The nanobody covers a mostly helical patch on a four helix bundle protein from Bacteroidota, of which the sequence here may be a single domain. The patch mixes aliphatic and aromatic side chains with serines and basic residues. All structures and outcomes below are computer predictions, based on how a model rates the interface, and none is measured.

Target: MNFRISKSIRKQKESKQLIHSIKPDKTVKDQLSRASFSIALNIAEGSGRFSKPDRRNFFIVSRGSVFECVAILDILHDSGNIDKHIFDSFLKRADELSRILFVMIKNLS

Starting nanobody: QVQLVESGGGLVQAGGSLTLSCVASGRTFRRNDMGWFRQAPGKEREFVAAIHSVFGVTNYADSVKGRFTISRDDAKNTVYLQMNSLKPEETAVYYCAAGPVFDGSPSPEEYDYWGQGTQVTVSS

Computed backbone of the complex, before any changes:
């Protein structure tokens, strides 16, 4: 086998190993953490508002943050960065929160 | 800036139970996943349990599933580890950890803040 072919095969394997070992950067994890926190913060802020339109708007933002978390989690699961069991647990909780927030928003519309 | 203080460690007989507490100071408690790690003498720090800040999803090491329970009380900025059916090999210093870890990661490098630890000794 000539040197050029052997070197190319080794370079290909190193690239594949690097890709599989790459974890989501801290920015992606930080975005998920911030979106998660936004869910709780906007529920608390909305619950303290006197005006029905203000309350509804905070709950709408909170529900949007639930969807943002699901989108990030879905990408991370598809890339092999979270276990299926953990991912399914997050989806179950997110679906529950989304349904609760939907009812709260509907009741203020 | 999060400061973590563990308590509740001590001596317990094999098969016994113990509850560890970790009080977090700082405004970022609710932004962080909380976890418990342990380190026995001469061994590397190992994952025990973690709980997500908002969704409450938990993750456990296989060796403790069914015997240990992690929980959090956001009003008290406290995370708990209930340890049942303790074994002598679970003698270790137990550390509380915090970080923006979205999945209850078992990797200690994913956690930004660490407590000083509390000793748990399980006598046979």
């Amino acid at each position: 086998m000539n040197f050029r072919i052997s070197k190319s095969i080794r370079k290909q394997k190193e690239s594949k190993q690097l890709i599989h070992s790459i974890k989501p950067d801290k920015t992606v994890k930080d975005q998920l953490s911030r979106a998660s926190f936004s869910i709780a913060l906007n529920i608390a802020e909305g619950s303290g508002r006197f005006s029905k339109p203000d309350r509804r708007n905070f709950f709408i933002v909170s529900r949007g943050s639930v969807f943002e978390c699901v989108a990030i989690l879905d990408i991370l699961h598809d890339s092999g960065n979270i276990d299926k069991h953990i991912f399914d647990s997050f989806l179950k909780r997110a679906d529950e929160l989304s349904r609760i927030l939907f009812v709260m928003i509907k009741n203020l519309s | 800036q999060v400061q973590l203080v563990e308590s509740g460690g001590g001596l317990v007989q094999a098969g016994g139970s113990l509850t560890l507490s970790c009080v977090a100071s700082g405004r970022t408690f609710r932004r962080n996943d909380m976890g418990w790690f342990r380190q026995a003498p001469g061994k590397e720090r190992e994952f025990v349990a973690a709980i997500h800040s908002v969704f409450g999803v938990t993750n456990y090491a296989d060796s403790v599933k069914g015997r240990f329970t992690i929980s959090r009380d956001d009003a008290k900025n406290t995370v708990y580890l209930q340890m049942n059916s303790l074994k002598p090999e679970e003698t270790a210093v137990y550390y509380c950890a915090a970080g923006p870890v979205f999945d209850g990661s078992p990797s200690p490098e994913e956690y930004d803040y660490w407590g000083q630890g509390t000793q748990v000794t399980v006598s046979s």

Numbering runs sequentially along each chain, without an antibody scheme. Mutations are always in the nanobody, and each mutant is compared with the parent sequence, the best design up to that point.

The first mutant combines p.Arg30Ala, p.Phe55His and p.Phe102Tyr. Arg30 in CDR1 rests on target Phe37. Phe55 in CDR2 sits among target Ile39, Cys69, Phe90, Arg93, Ala94 and Leu97, with a backbone hydrogen bond to Arg93. Phe102 in CDR3 meets target Lys29, Leu32, Leu76 and Ile82. Predicted binding is greatly reduced, and the model finds no reliable placement. Histidine may be too polar for the largely hydrophobic pocket around Phe55, though the three effects cannot be separated.

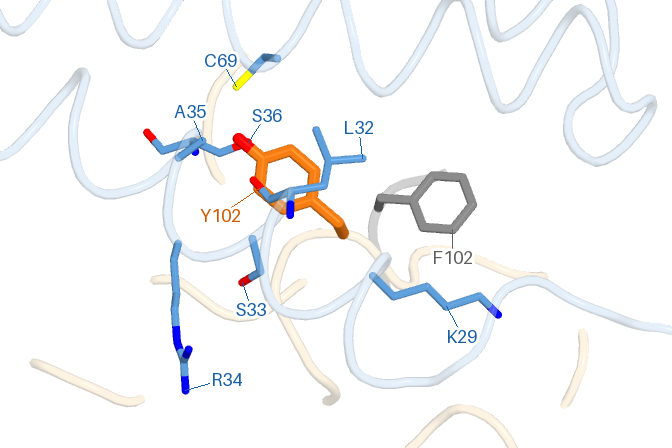
The p.Phe102Tyr mutation overlaid on the parent pose near target Lys29, Leu32 and Ser33, with the old side chain gray, the new one orange and target residues blue. Throughout, dashed lines are the polar contacts of just the one model drawn; the discussion ignores those that don't recur across predictions.

Next come p.Arg31Glu, p.Glu110Pro and p.Asp112Glu. Arg31 touches target Phe37 and makes a backbone hydrogen bond to Ser33, Glu110 forms a salt bridge with target Lys29, and Asp112 has no stable partner. The calculation disfavors the set. Glu31 only grazes target Ser33, the other two make no lasting contact, and the nanobody shifts, moving Val54 from target Ile39 to Leu32 and Phe90. Losing both polar links may contribute.

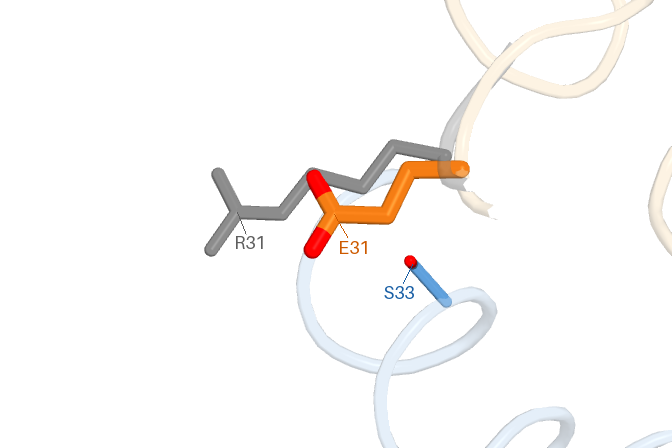
The p.Arg31Glu mutation beside target Ser33, with the parent overlaid on the new pose.

With p.Arg30Gly, p.Val57Ile and p.Glu110Ser, the changes fall on the contacts with target Phe37 and Lys29, and on Val57, which lies against target Ser89 and Phe90. This is predicted to be severely damaging, and the binding mode becomes uncertain. Glycine offers the aromatic ring no side chain, serine cannot form a salt bridge, and isoleucine may crowd the helix.

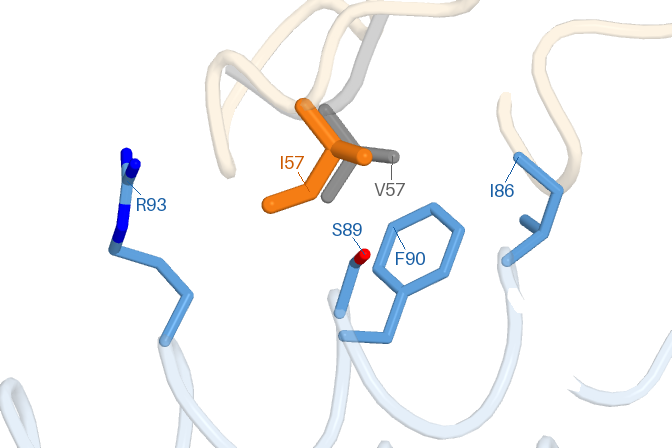
The p.Val57Ile mutation with target Ile86, Ser89, Phe90 and Arg93.

The mutations p.Phe55Glu, p.Phe102Tyr and p.Glu109Asp alter both interface phenylalanines and shorten Glu109, the salt-bridge partner of target Lys23. Predicted binding falls steeply, with no dependable model of the complex. Burying a carboxylate in the pocket around Phe55 is a likely cost.

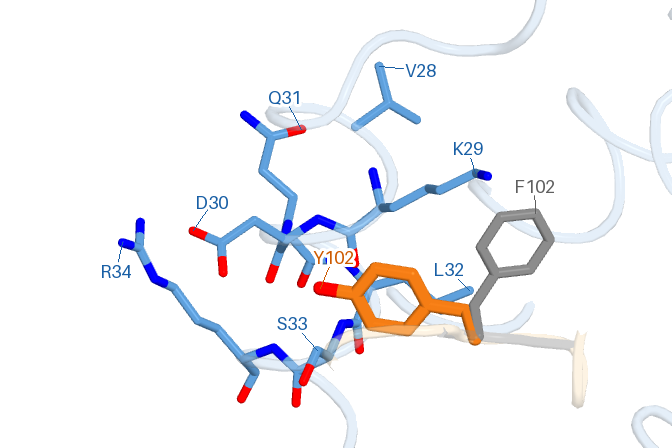
The p.Phe102Tyr mutation overlaid on the parent pose near target Lys29, Leu32 and Ser33.

A mutant confined to CDR3 carries p.Pro100Gln, p.Phe102Tyr and p.Ser107Asn. Pro100 brushes target Lys26, Lys29 and Ser33, Phe102 occupies its site by target Leu32, and Ser107 has no regular partner. The combination is disfavored by the calculation, and its placement is unresolved. Removing proline may loosen the loop, but there are no contacts to test that idea.

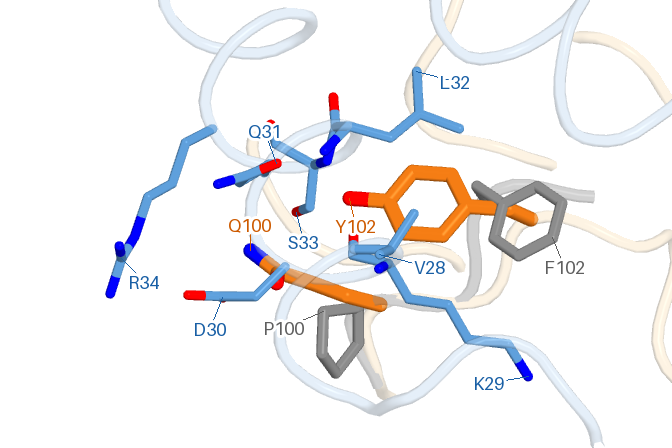
The p.Phe102Tyr and p.Pro100Gln mutations overlaid on the parent pose beside target Val28 through Arg34.

In p.Phe55Ser, p.Phe102Arg and p.Glu110Arg, the residues replaced are the pocket-filling ring and two neighbors of target Lys29. The predicted damage is large, and no convincing complex emerges. Serine would leave the pocket mostly empty, while the arginines would bring positive charge toward a lysine.

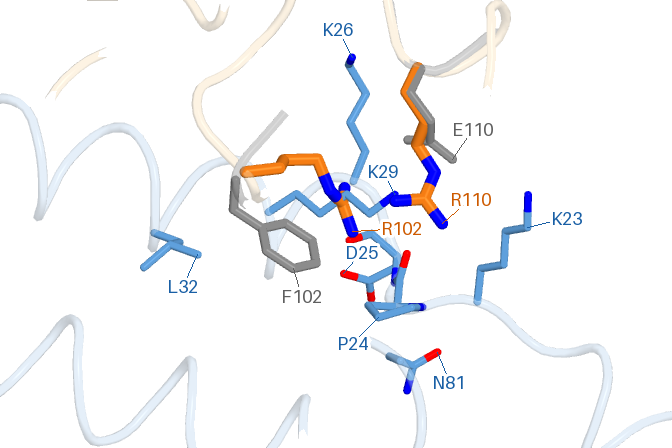
The p.Phe102Arg and p.Glu110Arg mutations overlaid on the parent pose near target Lys23, Lys26, Lys29 and Leu32.

The set p.His52Phe, p.Phe55Trp and p.Asp103Gly changes His52, which leans on target Phe90, along with the pocket residue and Asp103, which touches target Ile82. Predicted binding is reduced, and the model cannot position the nanobody with confidence. Two larger rings may be more than the space around target Phe90 can hold.

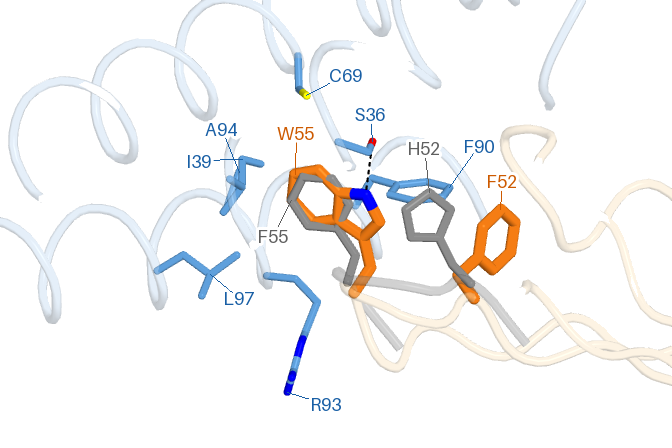
The p.Phe55Trp and p.His52Phe mutations with target Ser36, Ile39, Cys69, Phe90 and Arg93.

Another mutant joins p.Phe55Tyr, at the pocket, to p.Glu110Val, at the bridge to target Lys29, and p.Asp112Thr, outside the stable interface. The calculation strongly disfavors it and gives no trustworthy geometry. The added hydroxyl may find neither room nor a partner in the pocket, and the salt bridge is forfeited too.

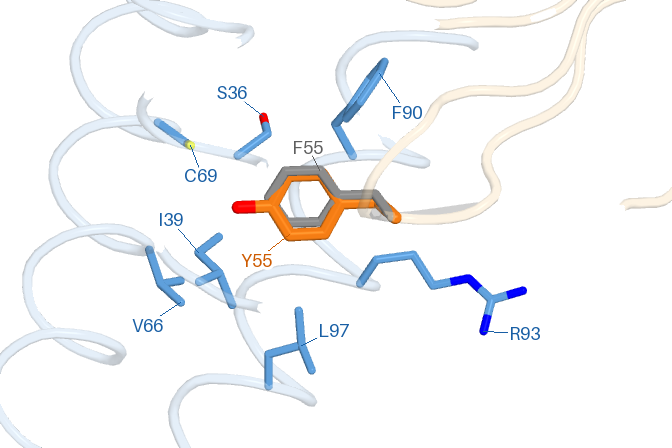
The p.Phe55Tyr mutation overlaid on the parent pose among target Ile39, Val66, Cys69, Phe90 and Leu97.

Now p.Phe102Tyr is combined with p.Ser53Leu and p.Ser107Lys. Phe102 lies against target Lys29, Leu32, Leu76 and Ile82, whereas neither serine holds a contact. Predicted binding is improved, and this mutant becomes the parent sequence. Tyr102 only skims target Ile86, and Leu53 and Lys107 have no lasting partners. In CDR1, Asn32 gains target Ser33, while Arg31 loses its hydrogen bond and its contact with target Phe37. These contacts do not explain the gain, but Tyr102 evidently need not be harmful, so its companions may account for the earlier losses.

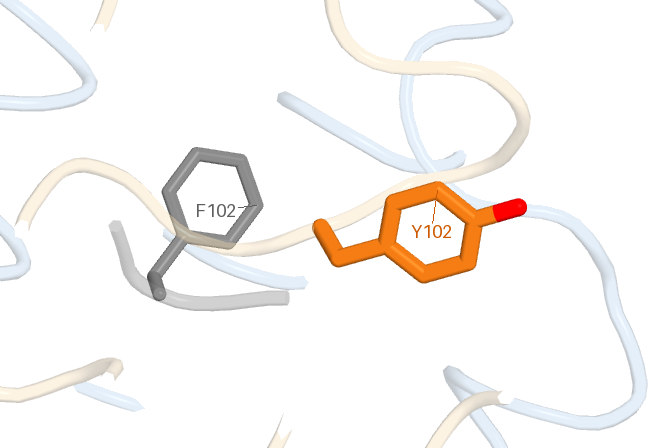
The p.Phe102Tyr mutation, with the parent overlaid on the new pose and no target residue near enough to draw.

On this background come p.Arg30Lys, p.Val54Ile and p.Gly56Leu. Arg30 now lightly touches target Phe37, Val54 rests on target Ser36 and Ile39, and Gly56 grazes target Arg93. The set is predicted to be damaging. Ile54 and Leu56 reach the same partners as before, and Lys30 has none. Asn32 leaves target Ser33, although Asp103 gains a salt bridge to target Lys29. The added CDR2 bulk seems to bring no new packing to offset a looser CDR1.

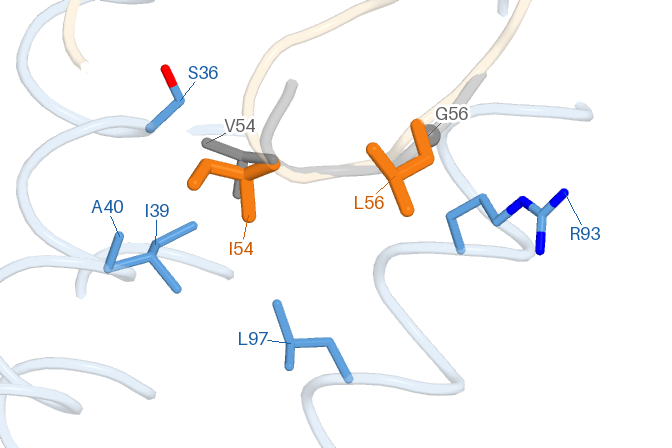
The p.Val54Ile and p.Gly56Leu mutations with target Ser36, Ile39, Ala40, Arg93 and Leu97.

The next mutant carries p.Arg31Ile, p.Asn32Ile and p.Glu109Gly. Arg31 has marginal contact with target Ser33, Asn32 sits against that serine, and Glu109 no longer has a stable partner. These mutations are predicted to be advantageous, and all enter the parent sequence. Ile32 lies against target Ser36 and Phe37, while Ile31 and Gly109 make no persistent contact. Tyr102 gains a backbone hydrogen bond to target Ser33, and Asp103 replaces Glu110 as the partner of target Lys29. A nonpolar side chain beside the target's aromatic ring plausibly helps, as may the rearranged CDR3 contacts.

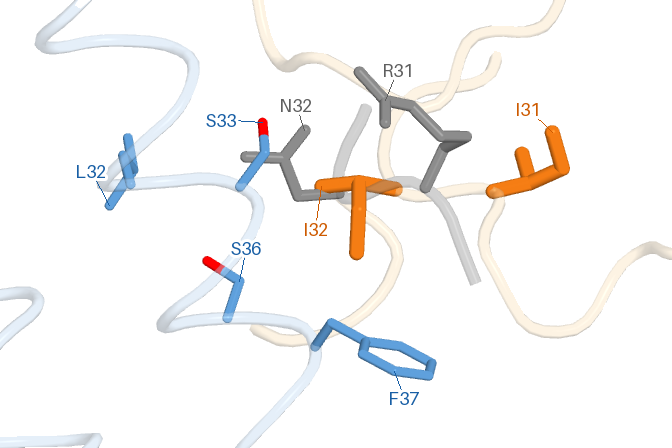
The p.Asn32Ile and p.Arg31Ile mutations with target Leu32, Ser33, Ser36 and Phe37.

With p.Arg30Ser, p.Phe55Leu and p.Pro100Thr, the affected residues are Arg30, back against target Phe37, Phe55, enclosed by target Ile39, Cys69, Phe90, Arg93 and Ala94, and Pro100, just within reach of target Ser33. Predicted binding drops sharply, leaving the orientation in doubt. Leucine is hydrophobic but may not fill the pocket as a flat ring does, and serine offers target Phe37 little surface.

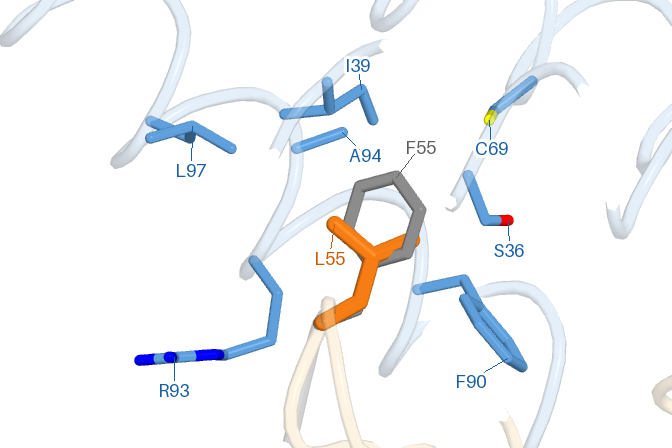
The p.Phe55Leu mutation among target Ile39, Cys69, Phe90, Arg93 and Ala94.

The mutations p.Arg30Tyr, p.Gly56Asp and p.Gly104Ser touch all three loops. Arg30 contacts target Phe37, Gly56 skims target Arg93, and Gly104 brushes target Asn81 and Ile82. The calculation favors this mutant, which becomes the parent sequence. Tyr30 sets a ring against target Phe37, and Ser104 hydrogen-bonds to the backbone of target Asn81 while resting on Ile82. Asp56 stays at the fringe of target Arg93, without a salt bridge. Tyr102 adds target Leu32, and Ile32 trades target Ser36 for Ser33. Aromatic packing and the new hydrogen bond are both plausible contributors.

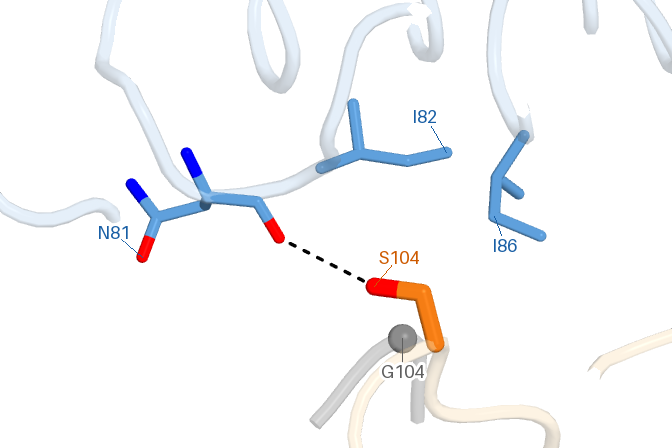
The p.Gly104Ser mutation with target Asn81, Ile82 and Ile86.

The set p.Val57Ile, p.Tyr102Phe and p.Ser104Val follows. Val57 meets target Ser89, Phe90 and Arg93, Tyr102 meets target Leu32 and Phe90 with its backbone bond to Ser33, and Ser104 bonds to target Asn81. Predicted binding is much reduced, and no placement is well supported. Valine cannot make a side-chain hydrogen bond, and Ile57 may again be too bulky.

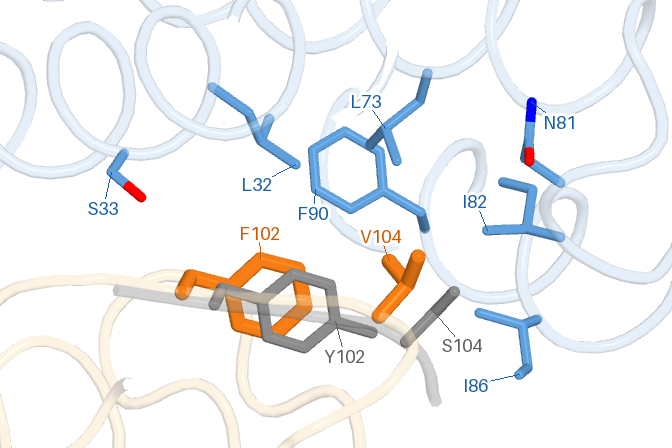
The p.Tyr102Phe and p.Ser104Val mutations with target Leu32, Ser33, Asn81, Ile82 and Phe90.

In p.Ile32Pro, p.Phe55Tyr and p.Tyr102Phe, the residue against target Ser33 and Phe37 changes together with the pocket ring and the ring by target Leu32. The calculation weighs heavily against the mutant, whose contacts cannot be assigned reliably. Proline may distort CDR1, and Tyr55 again brings a hydroxyl to a nonpolar site.

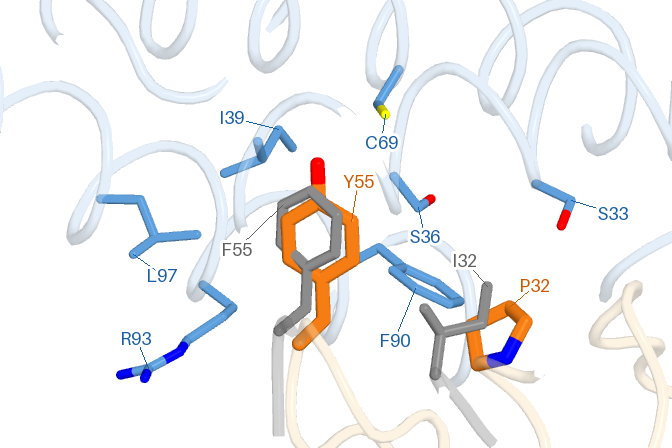
The p.Phe55Tyr and p.Ile32Pro mutations with target Ser33, Ser36, Ile39, Cys69 and Phe90.

Three aromatic residues change in p.Tyr30Phe, p.Phe55Tyr and p.Tyr102Arg: those at target Phe37, in the pocket, and against target Leu32 and Phe90. This is predicted to be highly damaging, with no settled binding mode. Arginine probably suits those hydrophobic neighbors poorly, and with Tyr55 also present, little can be inferred about Phe30.

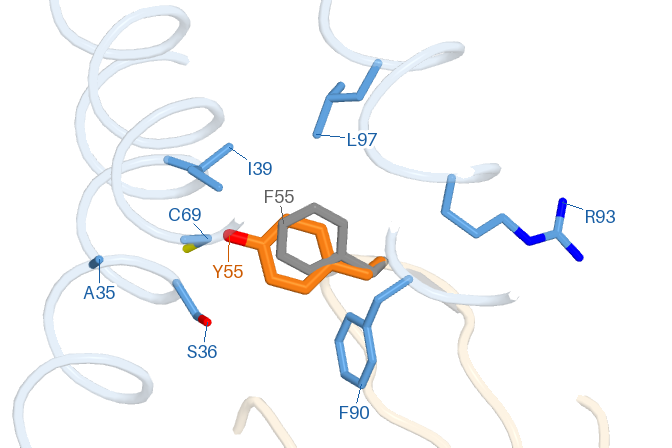
The p.Phe55Tyr mutation overlaid on the parent pose among target Ile39, Cys69, Phe90, Arg93 and Leu97.

A further mutant combines p.Asp56Gly, p.Val57Ser and p.Val101Ile. Asp56 grazes target Arg93, Val57 lies along target Ser89, Phe90 and Arg93, and Val101 brushes target Asp30 and Ser33. Predicted binding is far lower, and the arrangement of the complex is unclear. Earlier parents had Gly56, so suspicion falls more on the other two mutations, particularly the loss of nonpolar surface at position 57.

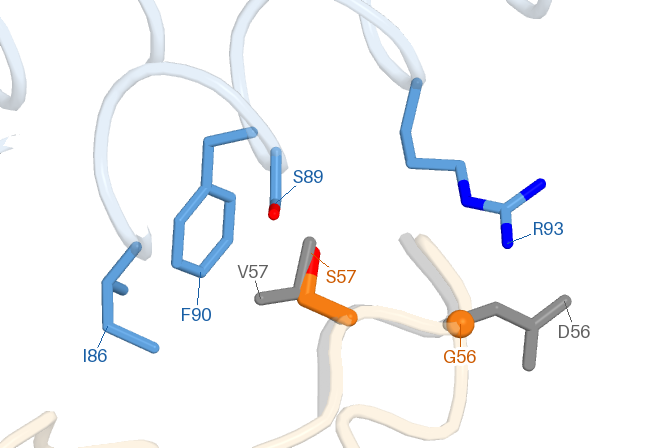
The p.Val57Ser and p.Asp56Gly mutations overlaid on the parent pose near target Ile86, Ser89, Phe90 and Arg93.

The best design overall carries p.Arg30Tyr, p.Arg31Ile, p.Asn32Ile, p.Ser53Leu, p.Gly56Asp, p.Phe102Tyr, p.Gly104Ser, p.Ser107Lys and p.Glu109Gly. Its predicted binding is greatly improved over the start, and its interface is modelled with confidence.

Final nanobody: QVQLVESGGGLVQAGGSLTLSCVASGRTFYIIDMGWFRQAPGKEREFVAAIHLVFDVTNYADSVKGRFTISRDDAKNTVYLQMNSLKPEETAVYYCAAGPVYDSSPKPGEYDYWGQGTQVTVSS

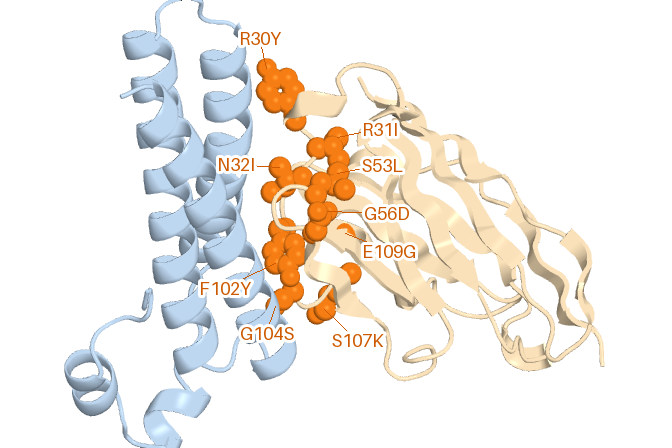
The whole final complex, with the target pale blue, the nanobody pale orange and side chains that differ from the start as orange spheres.

For this target, the predictions favor phenylalanine at nanobody position 55, in the pocket formed by target Ile39, Cys69, Phe90, Arg93 and Ala94. Every mutant that replaces it is disfavored, whether the substitute is polar, charged, aliphatic or a larger aromatic. Around it they favor compact valines at 54 and 57, Asn59 against target Ile86, and His52, which touches target Phe90 and hydrogen-bonds to Ser36.

In CDR1 they favor aromatic and aliphatic cover for target Phe37, supplied by Tyr30, Ile32 and the unchanged Phe29, which also reaches target Leu41 and Ala44. In CDR3 they favor tyrosine at 102 against target Leu32 and Phe90, an acid at 103 for target Lys29, and a small hydrogen-bond donor at 104 for the backbone of target Asn81. The starting salt bridges from Glu109 and Glu110 appear dispensable.

The calculations argue against very small residues at 30, extra bulk or a polar residue at 57, arginine at 102 and replacement of Pro100. Because every mutant changes three residues at once, these preferences are inferences from combinations, with the most consistent support for Phe55.